The target is the hydrogenase maturation factor HypA from Hydrogenibacillus schlegelii: MSHEVALMGDMLNLVAEDMQKRGLSKVKKLKLRVGTFSHSVPDALEMAFEIHKAMKAPILTEESTLEIEVEEARARCVICGHEYVPDHRVALCPNCGVPGGKLIAGDAIRILSYEGV

The starting binder is a nanobody (VHH): QVQLVESGGGSVQAGGSLRLSCAASGNISNVIVFGWFRQAPGKEREGVAALLSDGGFTYYADSVKGRFTVSLDNAKNTVYLQMNSLKPEDTALYYCAAFAPVPRRGGSKPKLETYWGQGTQVTVSA

Here is the predicted structure of the unmutated complex.
Amino acid sequence: MSHEVALMGDMLNLVAEDMQKRGLSKVKKLKLRVGTFSHSVPDALEMAFEIHKAMKAPILTEESTLEIEVEEARARCVICGHEYVPDHRVALCPNCGVPGGKLIAGDAIRILSYEGV
Amino acid sequence: QVQLVESGGGSVQAGGSLRLSCAASGNISNVIVFGWFRQAPGKEREGVAALLSDGGFTYYADSVKGRFTVSLDNAKNTVYLQMNSLKPEDTALYYCAAFAPVPRRGGSKPKLETYWGQGTQVTVSA
Repeated sequence: MSHEVALMGDMLNLVAEDMQKRGLSKVKKLKLRVGTFSHSVPDALEMAFEIHKAMKAPILTEESTLEIEVEEARARCVICGHEYVPDHRVALCPNCGVPGGKLIAGDAIRILSYEGV
Repeated sequence: QVQLVESGGGSVQAGGSLRLSCAASGNISNVIVFGWFRQAPGKEREGVAALLSDGGFTYYADSVKGRFTVSLDNAKNTVYLQMNSLKPEDTALYYCAAFAPVPRRGGSKPKLETYWGQGTQVTVSA
């Protein structure tokens, strides 16, 4: 939980910096993309957002909402180039059986957008 | 049911220090955040400092960073606010708050329930 609270704080600081440049002061909605191979789960990020609201983070109000889009992880085989959805338990290329494909999507958390006033 | 009792407020000259205490009792095992808030006359209540009950994260308002320190003594269930280098602008009624998760109904987004103390006055003279 503390990791997600800190990460949310960092993301809110980035949003606040952009909002200041645009003359905005309060967030109505924050949209994130969360990869299935990221180190965080949506529920933990949702609670972290509510904690920052409770602490009265400067750009948040009681009405501020968080929207999460989950991004499925994708990998590319380093031998045959086949793209596949990796298995957390077994990371083998389904076409040629070689382990350790290169992740090409779904390994991070990204700010997609925000709505501000 | 969480009860919070603040103490340690008082009057001090600018540049002085005070330490506020907030004794928590009741069903505190569910509390995930303790915080300090303040309200000056004619102003809205604002957040000052907060910490996770597990000690992993702290928050400070920009106006108090480097001067105030929030801490938790788990053995005494007491939250402290050490206030150093006090300024007249810090004059306010200071409140302790505790936040606990509301039990979820399937699929709902998480929400927090807030418990407030009655407040302790801090007055900083020029």

Residues are numbered sequentially along each chain, not by an antibody scheme. The site on HypA is mostly helical. S2, V5 and A6 lie near the N-terminus, while a second stretch presents hydrophobic M47, I51, A54 and M55 alongside acidic D43, E46 and E50. Loop residues such as K56 and the strand residue L66 complete the site. The nanobody meets this surface with its three binding loops, CDR1 to CDR3, and part of its framework.

All structures and binding effects here are computational estimates that experiments would have to confirm. Each mutant is made from, and compared with, the working design, meaning the best design so far.

## Mutant 1: L52P

The binder's L52, in CDR2, rests against the target's S2 and V5. L52P on the binder sends predicted binding far below that of the working design. The mutant cannot be placed on the target with confidence, so its contacts are unknown. Proline shortens the hydrophobic side chain and restricts the backbone, either of which could unsettle CDR2. L52 stays.

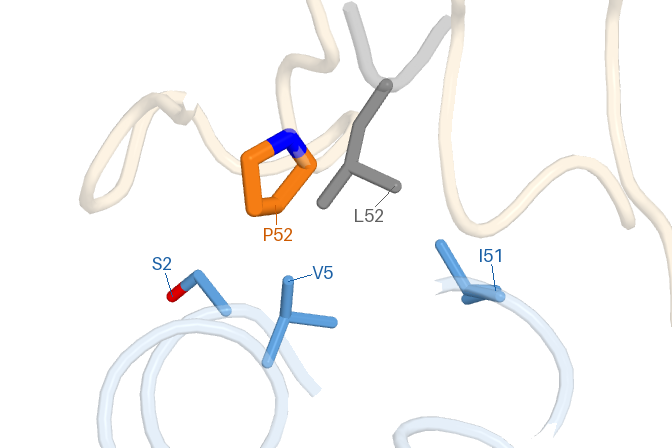
L52P beside target S2, V5 and I51, with the old side chain in gray, the new one in orange and target residues in blue. Here and below, any dashes link polar atoms that lie close in one sampled model; the text goes by what most predictions agree on, which may be fewer bonds.

## Mutant 2: F99P

F99, in the binder's CDR3, lies against target A54. Introduced into this binder, F99P is a predicted setback. The proline touches M55 instead, and the change spreads. Binder I32 trades target M47 for M1, V33 reaches M55, and D54 forms a hydrogen bond to S2, while binder L52 loses S2 and F57 loses V5. The binder seems to sit differently without the aromatic ring, and the new contacts apparently do not repay the old. F99 stays.

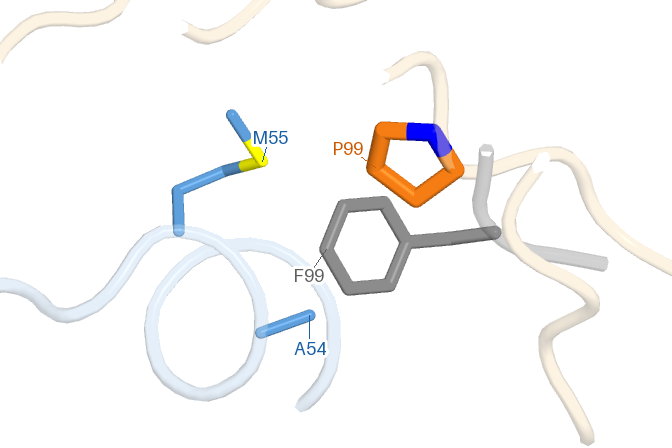
F99P with target A54 and M55.

## Mutant 3: F34Y

The binder's F34, in CDR1, has no lasting contact with HypA. Under F34Y, predicted affinity holds about steady. Tyrosine makes no lasting contact either, so its added hydroxyl probably has nothing on the target to bond with. The edit is not kept.

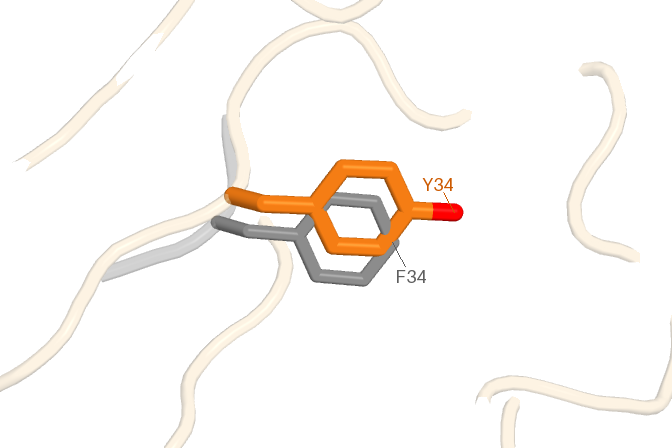
F34Y, with no target residue near enough to draw.

## Mutant 4: T114D

T114, in the binder's CDR3, does not engage the target consistently. With T114D on the binder, predicted binding is up relative to the working design. The aspartate also stays clear of HypA, so contacts do not explain the gain. An effect on the shape of CDR3 is possible but unproven. T114D joins the working design.

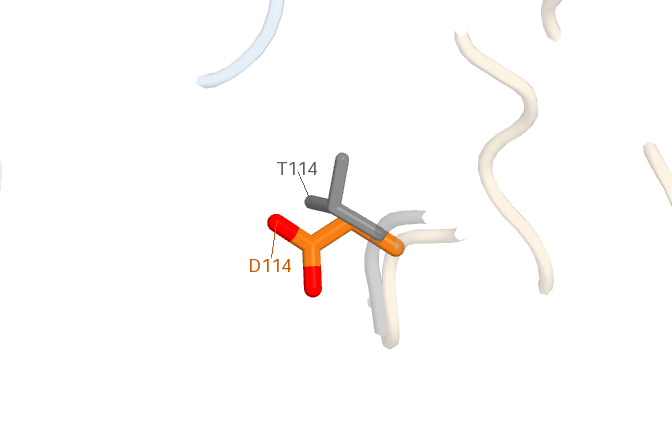
T114D, with no target residue within drawing range.

## Mutant 5: G56S

G56, in the binder's CDR2, only grazes target S2. G56S is a setback for modelled binding. Serine grazes S2 in the same way, so the contacts offer no explanation. Glycine can adopt backbone angles that are costly for other residues, and the loop may depend on that freedom. G56 stays.

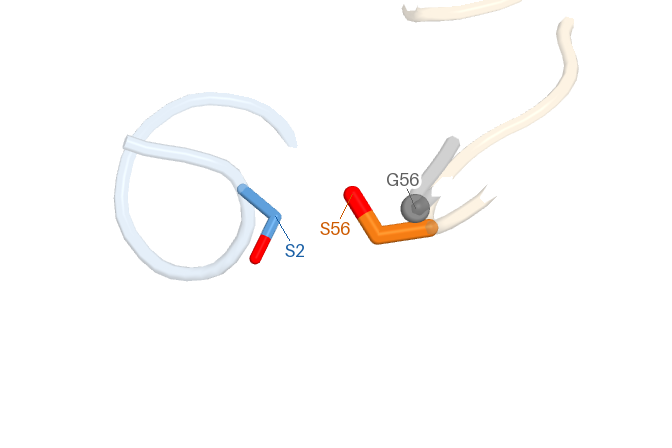
G56S next to target S2.

## Mutant 6: L112Y

The binder's L112, in CDR3, nestles against target M47, E50 and I51. Under L112Y, predicted affinity drops sharply. No reliable arrangement of the complex emerges. A likely reading is that leucine fits this part of the helix closely, whereas the longer, rigid tyrosine cannot be accommodated. L112 stays.

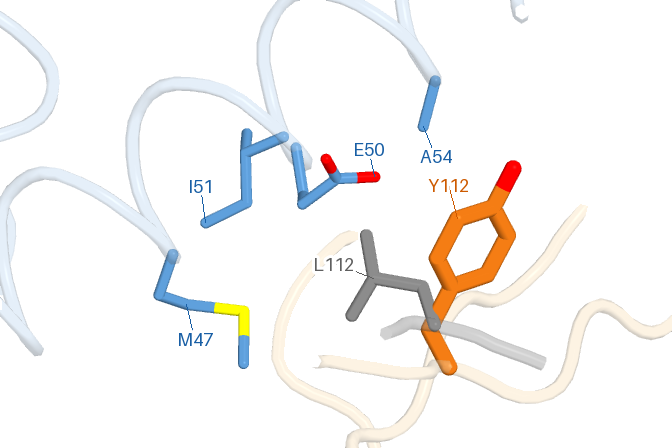
L112Y laid onto the earlier design's pose, with target M47, E50, I51 and A54.

## Mutant 7: F57A

In the working design, the binder's CDR2 residue F57 touches target V5, A6 and M55. F57A on the binder leaves predicted binding far weaker. Alanine keeps no regular contact with HypA. The phenyl ring links hydrophobic residues from both helical stretches of the site, and a methyl group is presumably too short to do that. F57 stays.

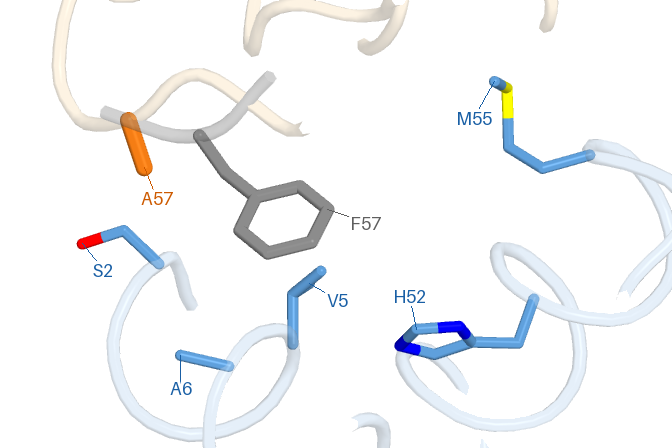
F57A with target S2, V5, A6, H52 and M55.

## Mutant 8: L112T

This edit returns to binder L112 and its contacts with target M47, E50 and I51. Introduced here, L112T is a large setback for predicted binding. Threonine only brushes M47 and A54. It is shorter than leucine and brings a hydroxyl to a largely nonpolar patch. Taken with the tyrosine result, this suggests that the position needs both leucine's size and its hydrophobic character. L112 stays.

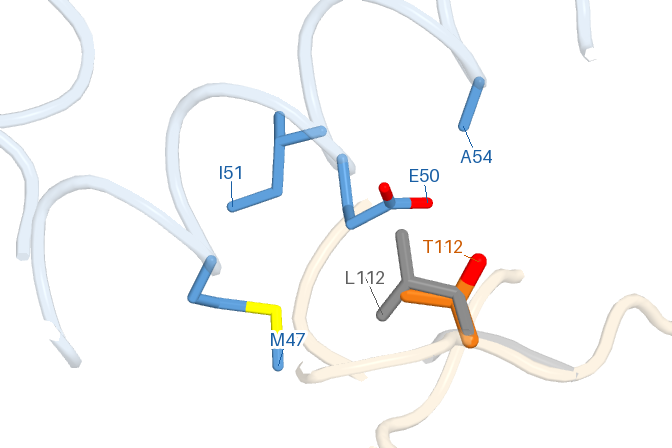
L112T with target M47, E50, I51 and A54.

## Mutant 9: I28L

I28, in the binder's CDR1, makes no persistent contact with the target. Under I28L, computed affinity is essentially unchanged. Leucine remains off the interface too, and moving a branch point in a side chain that does not meet HypA probably matters little. The edit is not carried forward.

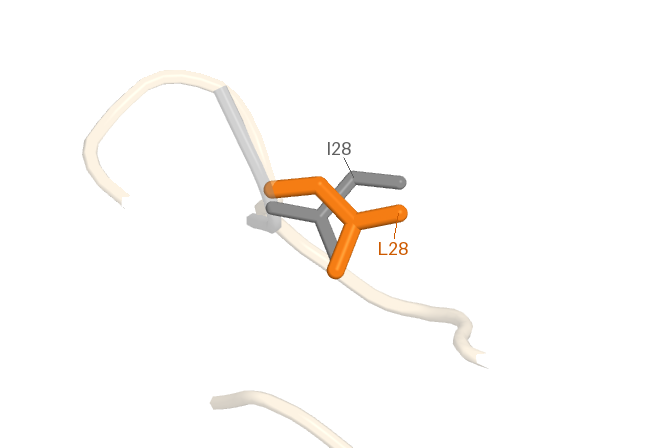
I28L, with no target residue close enough to show.

## Mutant 10: P110K

The binder's P110, in CDR3, sits against target E46 and M47. P110K on the binder brings predicted binding down from the working design. Although acidic residues are nearby, the new lysine finds no stable partner. Binder K109 loses its packing and salt bridge with E46, along with its hydrogen bond to the backbone of target L66. Binder K111 takes over the salt bridge and touches E50, and L52 picks up target M1.

The proline probably holds this stretch of CDR3 in a shape that presents K109 to the target. Adding a complementary charge need not help if the loop rearranges. P110 stays.

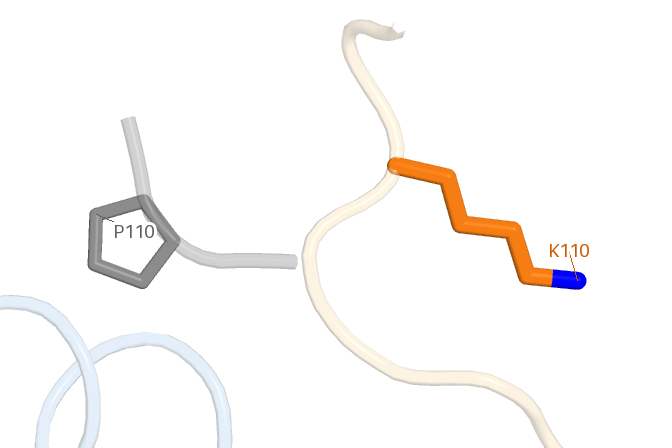
P110K, with the old binder laid onto the new pose and no target residue near enough to draw.

## Mutant 11: V33L

V33, in the binder's CDR1, touches target I51. Introduced into this binder, V33L is a predicted improvement. Leucine keeps I51 and also reaches M55. One extra carbon likely lets it cover more of the hydrophobic helix face without crowding its neighbors. V33L joins T114D in the working design.

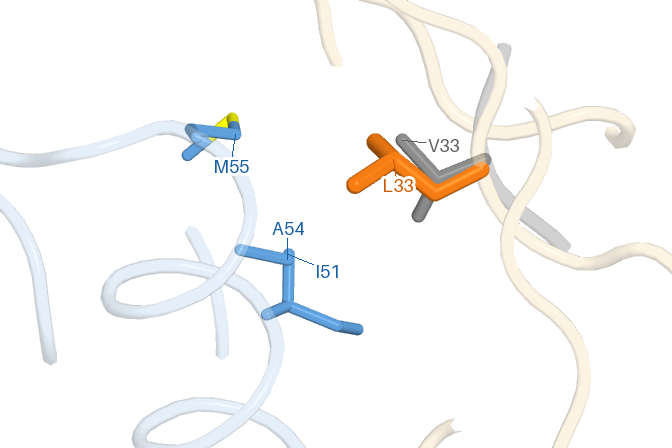
V33L with target I51, A54 and M55.

## Mutant 12: Y59R

The binder's Y59, in CDR2, leans on target M55. Under Y59R, predicted affinity stays about level. Arginine keeps that contact, and binder L52 gains one with target I51. The carbon chain of arginine can plausibly stand in for the ring against methionine, while its charge forms no new salt bridge with HypA. The working design keeps Y59.

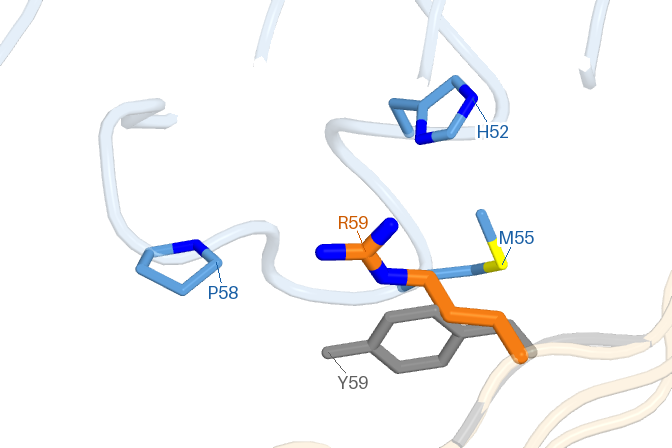
Y59R with target H52, M55 and P58.

## Mutant 13: P101W

P101, in the binder's CDR3, contacts target M47 in the working design. With P101W on the binder, modelled binding falls steeply. Tryptophan touches both M47 and E50, but other contacts suffer. Binder R104 switches its salt bridge from D43 to E46, K109 no longer rests against E46, and L33 loses M55. The bulky ring, the loss of proline's rigidity, or both probably displace the loop. A residue can touch more of the target while the interface as a whole fits less well. P101 stays.

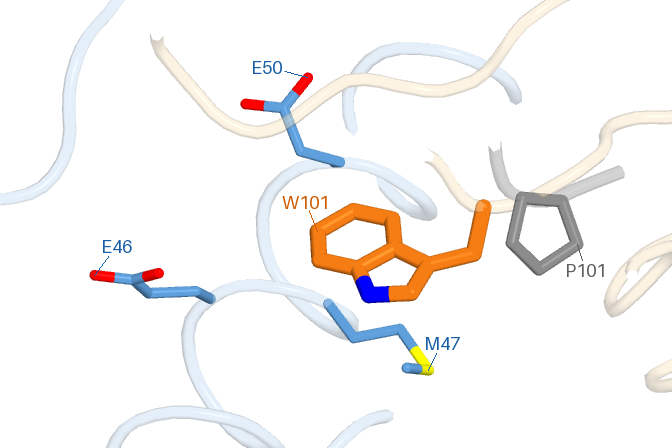
P101W with target E46, M47 and E50.

## Mutant 14: L33G

Binder position 33 now holds a leucine that spans target I51 and M55. L33G is a major setback for predicted binding. Glycine has no side chain and maintains no contact with HypA. It likely leaves a gap over the hydrophobic patch and may also loosen CDR1. L33 stays.

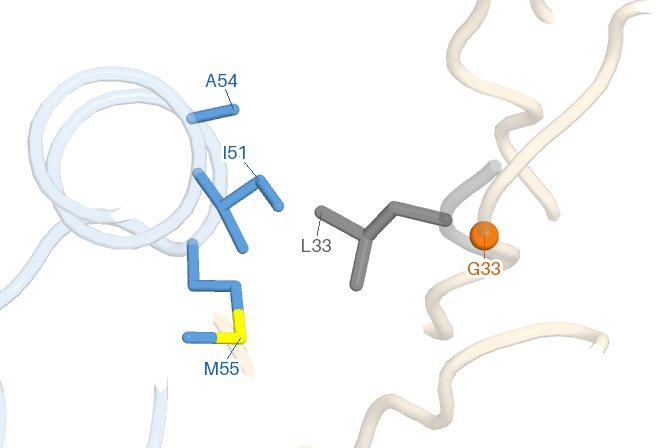
L33G with target I51, A54 and M55.

## Mutant 15: P110I

This edit again replaces binder P110, which meets target E46 and M47. Under P110I, predicted affinity goes down. Isoleucine keeps both contacts and adds D43, but binder K109 loses its packing against E46 and L112 loses M47. Charged and hydrophobic replacements both disturb K109, which supports the inference that proline matters for the loop shape it sets. P110 stays.

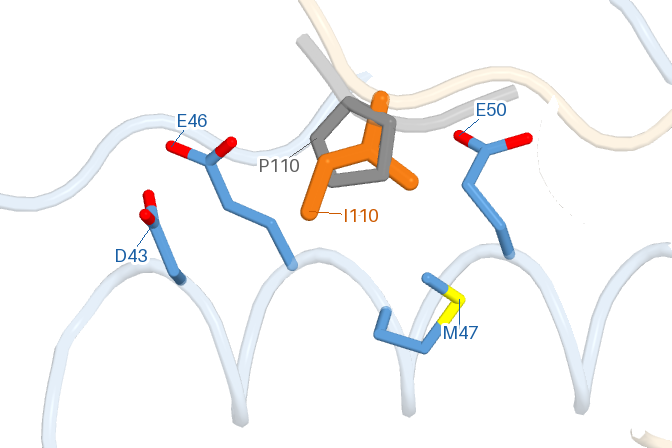
P110I with target D43, E46, M47 and E50.

## Mutant 16: L112Y

Tyrosine is tried again at binder L112, now in a design carrying V33L, where the leucine still touches target M47, E50 and I51. L112Y on this binder puts predicted binding far below the working design. Once more, the placement on HypA is too uncertain to read contacts from. The longer side chain at position 33 apparently does not make up for the poor fit. L112 stays.

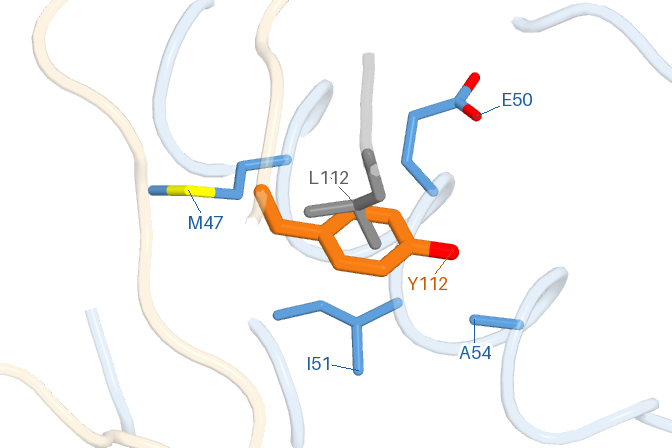
L112Y with target M47, E50, I51 and A54.

## Mutant 17: L33Y

This edit replaces the binder's L33, which lies across target I51 and M55. Introduced into this binder, L33Y is a large predicted setback. Tyrosine touches the same residues, but the binder's framework F37 loses M55 and K56, and its CDR2 residue A50 loses M55. The ring may prop the surfaces apart. The series here points to a size optimum, with glycine too small, valine a bit short, leucine well matched and tyrosine too large. L33 stays.

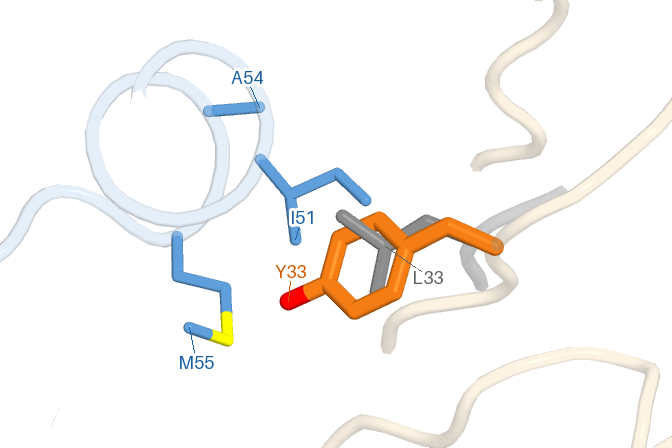
L33Y with target I51, A54 and M55.

## The final design

The best design overall carries V33L and T114D: QVQLVESGGGSVQAGGSLRLSCAASGNISNVILFGWFRQAPGKEREGVAALLSDGGFTYYADSVKGRFTVSLDNAKNTVYLQMNSLKPEDTALYYCAAFAPVPRRGGSKPKLEDYWGQGTQVTVSA

It is predicted to bind far better than the starting nanobody, and its interface is modelled with confidence.

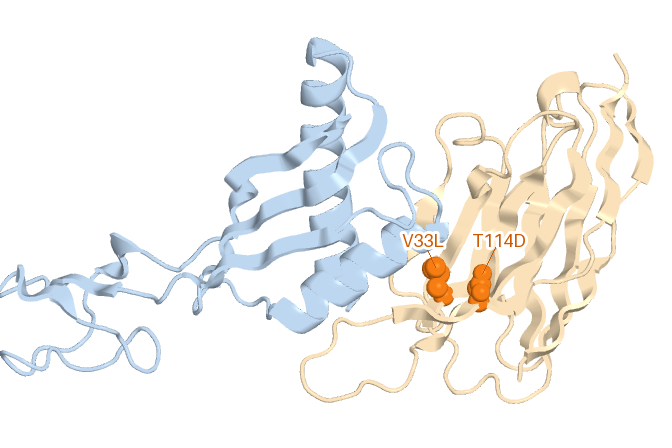
The whole final complex, with the target in pale blue, the binder in pale orange and the side chains that differ from the start as orange spheres.

## What HypA wants from a binder

The predictions favor closely fitted hydrophobic side chains over target M47, I51, A54 and M55. On the binder, that means leucine at 33 and 112, with phenylalanine at 99 beside A54. Toward the target's N-terminus, they favor leucine at 52 and a large hydrophobic group such as phenylalanine at 57, which links V5 and A6 to M55. Binder I32, F37, R45 and A50 also contribute contacts but were not varied.

At the acidic edge, the favored arrangement has binder R104 paired with target D43, and K109 lying against E46 while hydrogen bonding to the L66 backbone. Neither was edited directly, but prolines at 101 and 110 appear to hold them in place. Glycine at 56 and aspartate at 114 are also preferred, for reasons the contacts do not reveal. Binder positions 28, 34 and 59 each tolerate the one substitution tried.

The predictions argue against cutting back the side chains at 33, 57 or 112, putting bulky aromatics at 33, 101 or 112, introducing proline at 52 or 99, and replacing P110. An added contact is expected to help most when the surrounding contacts survive it.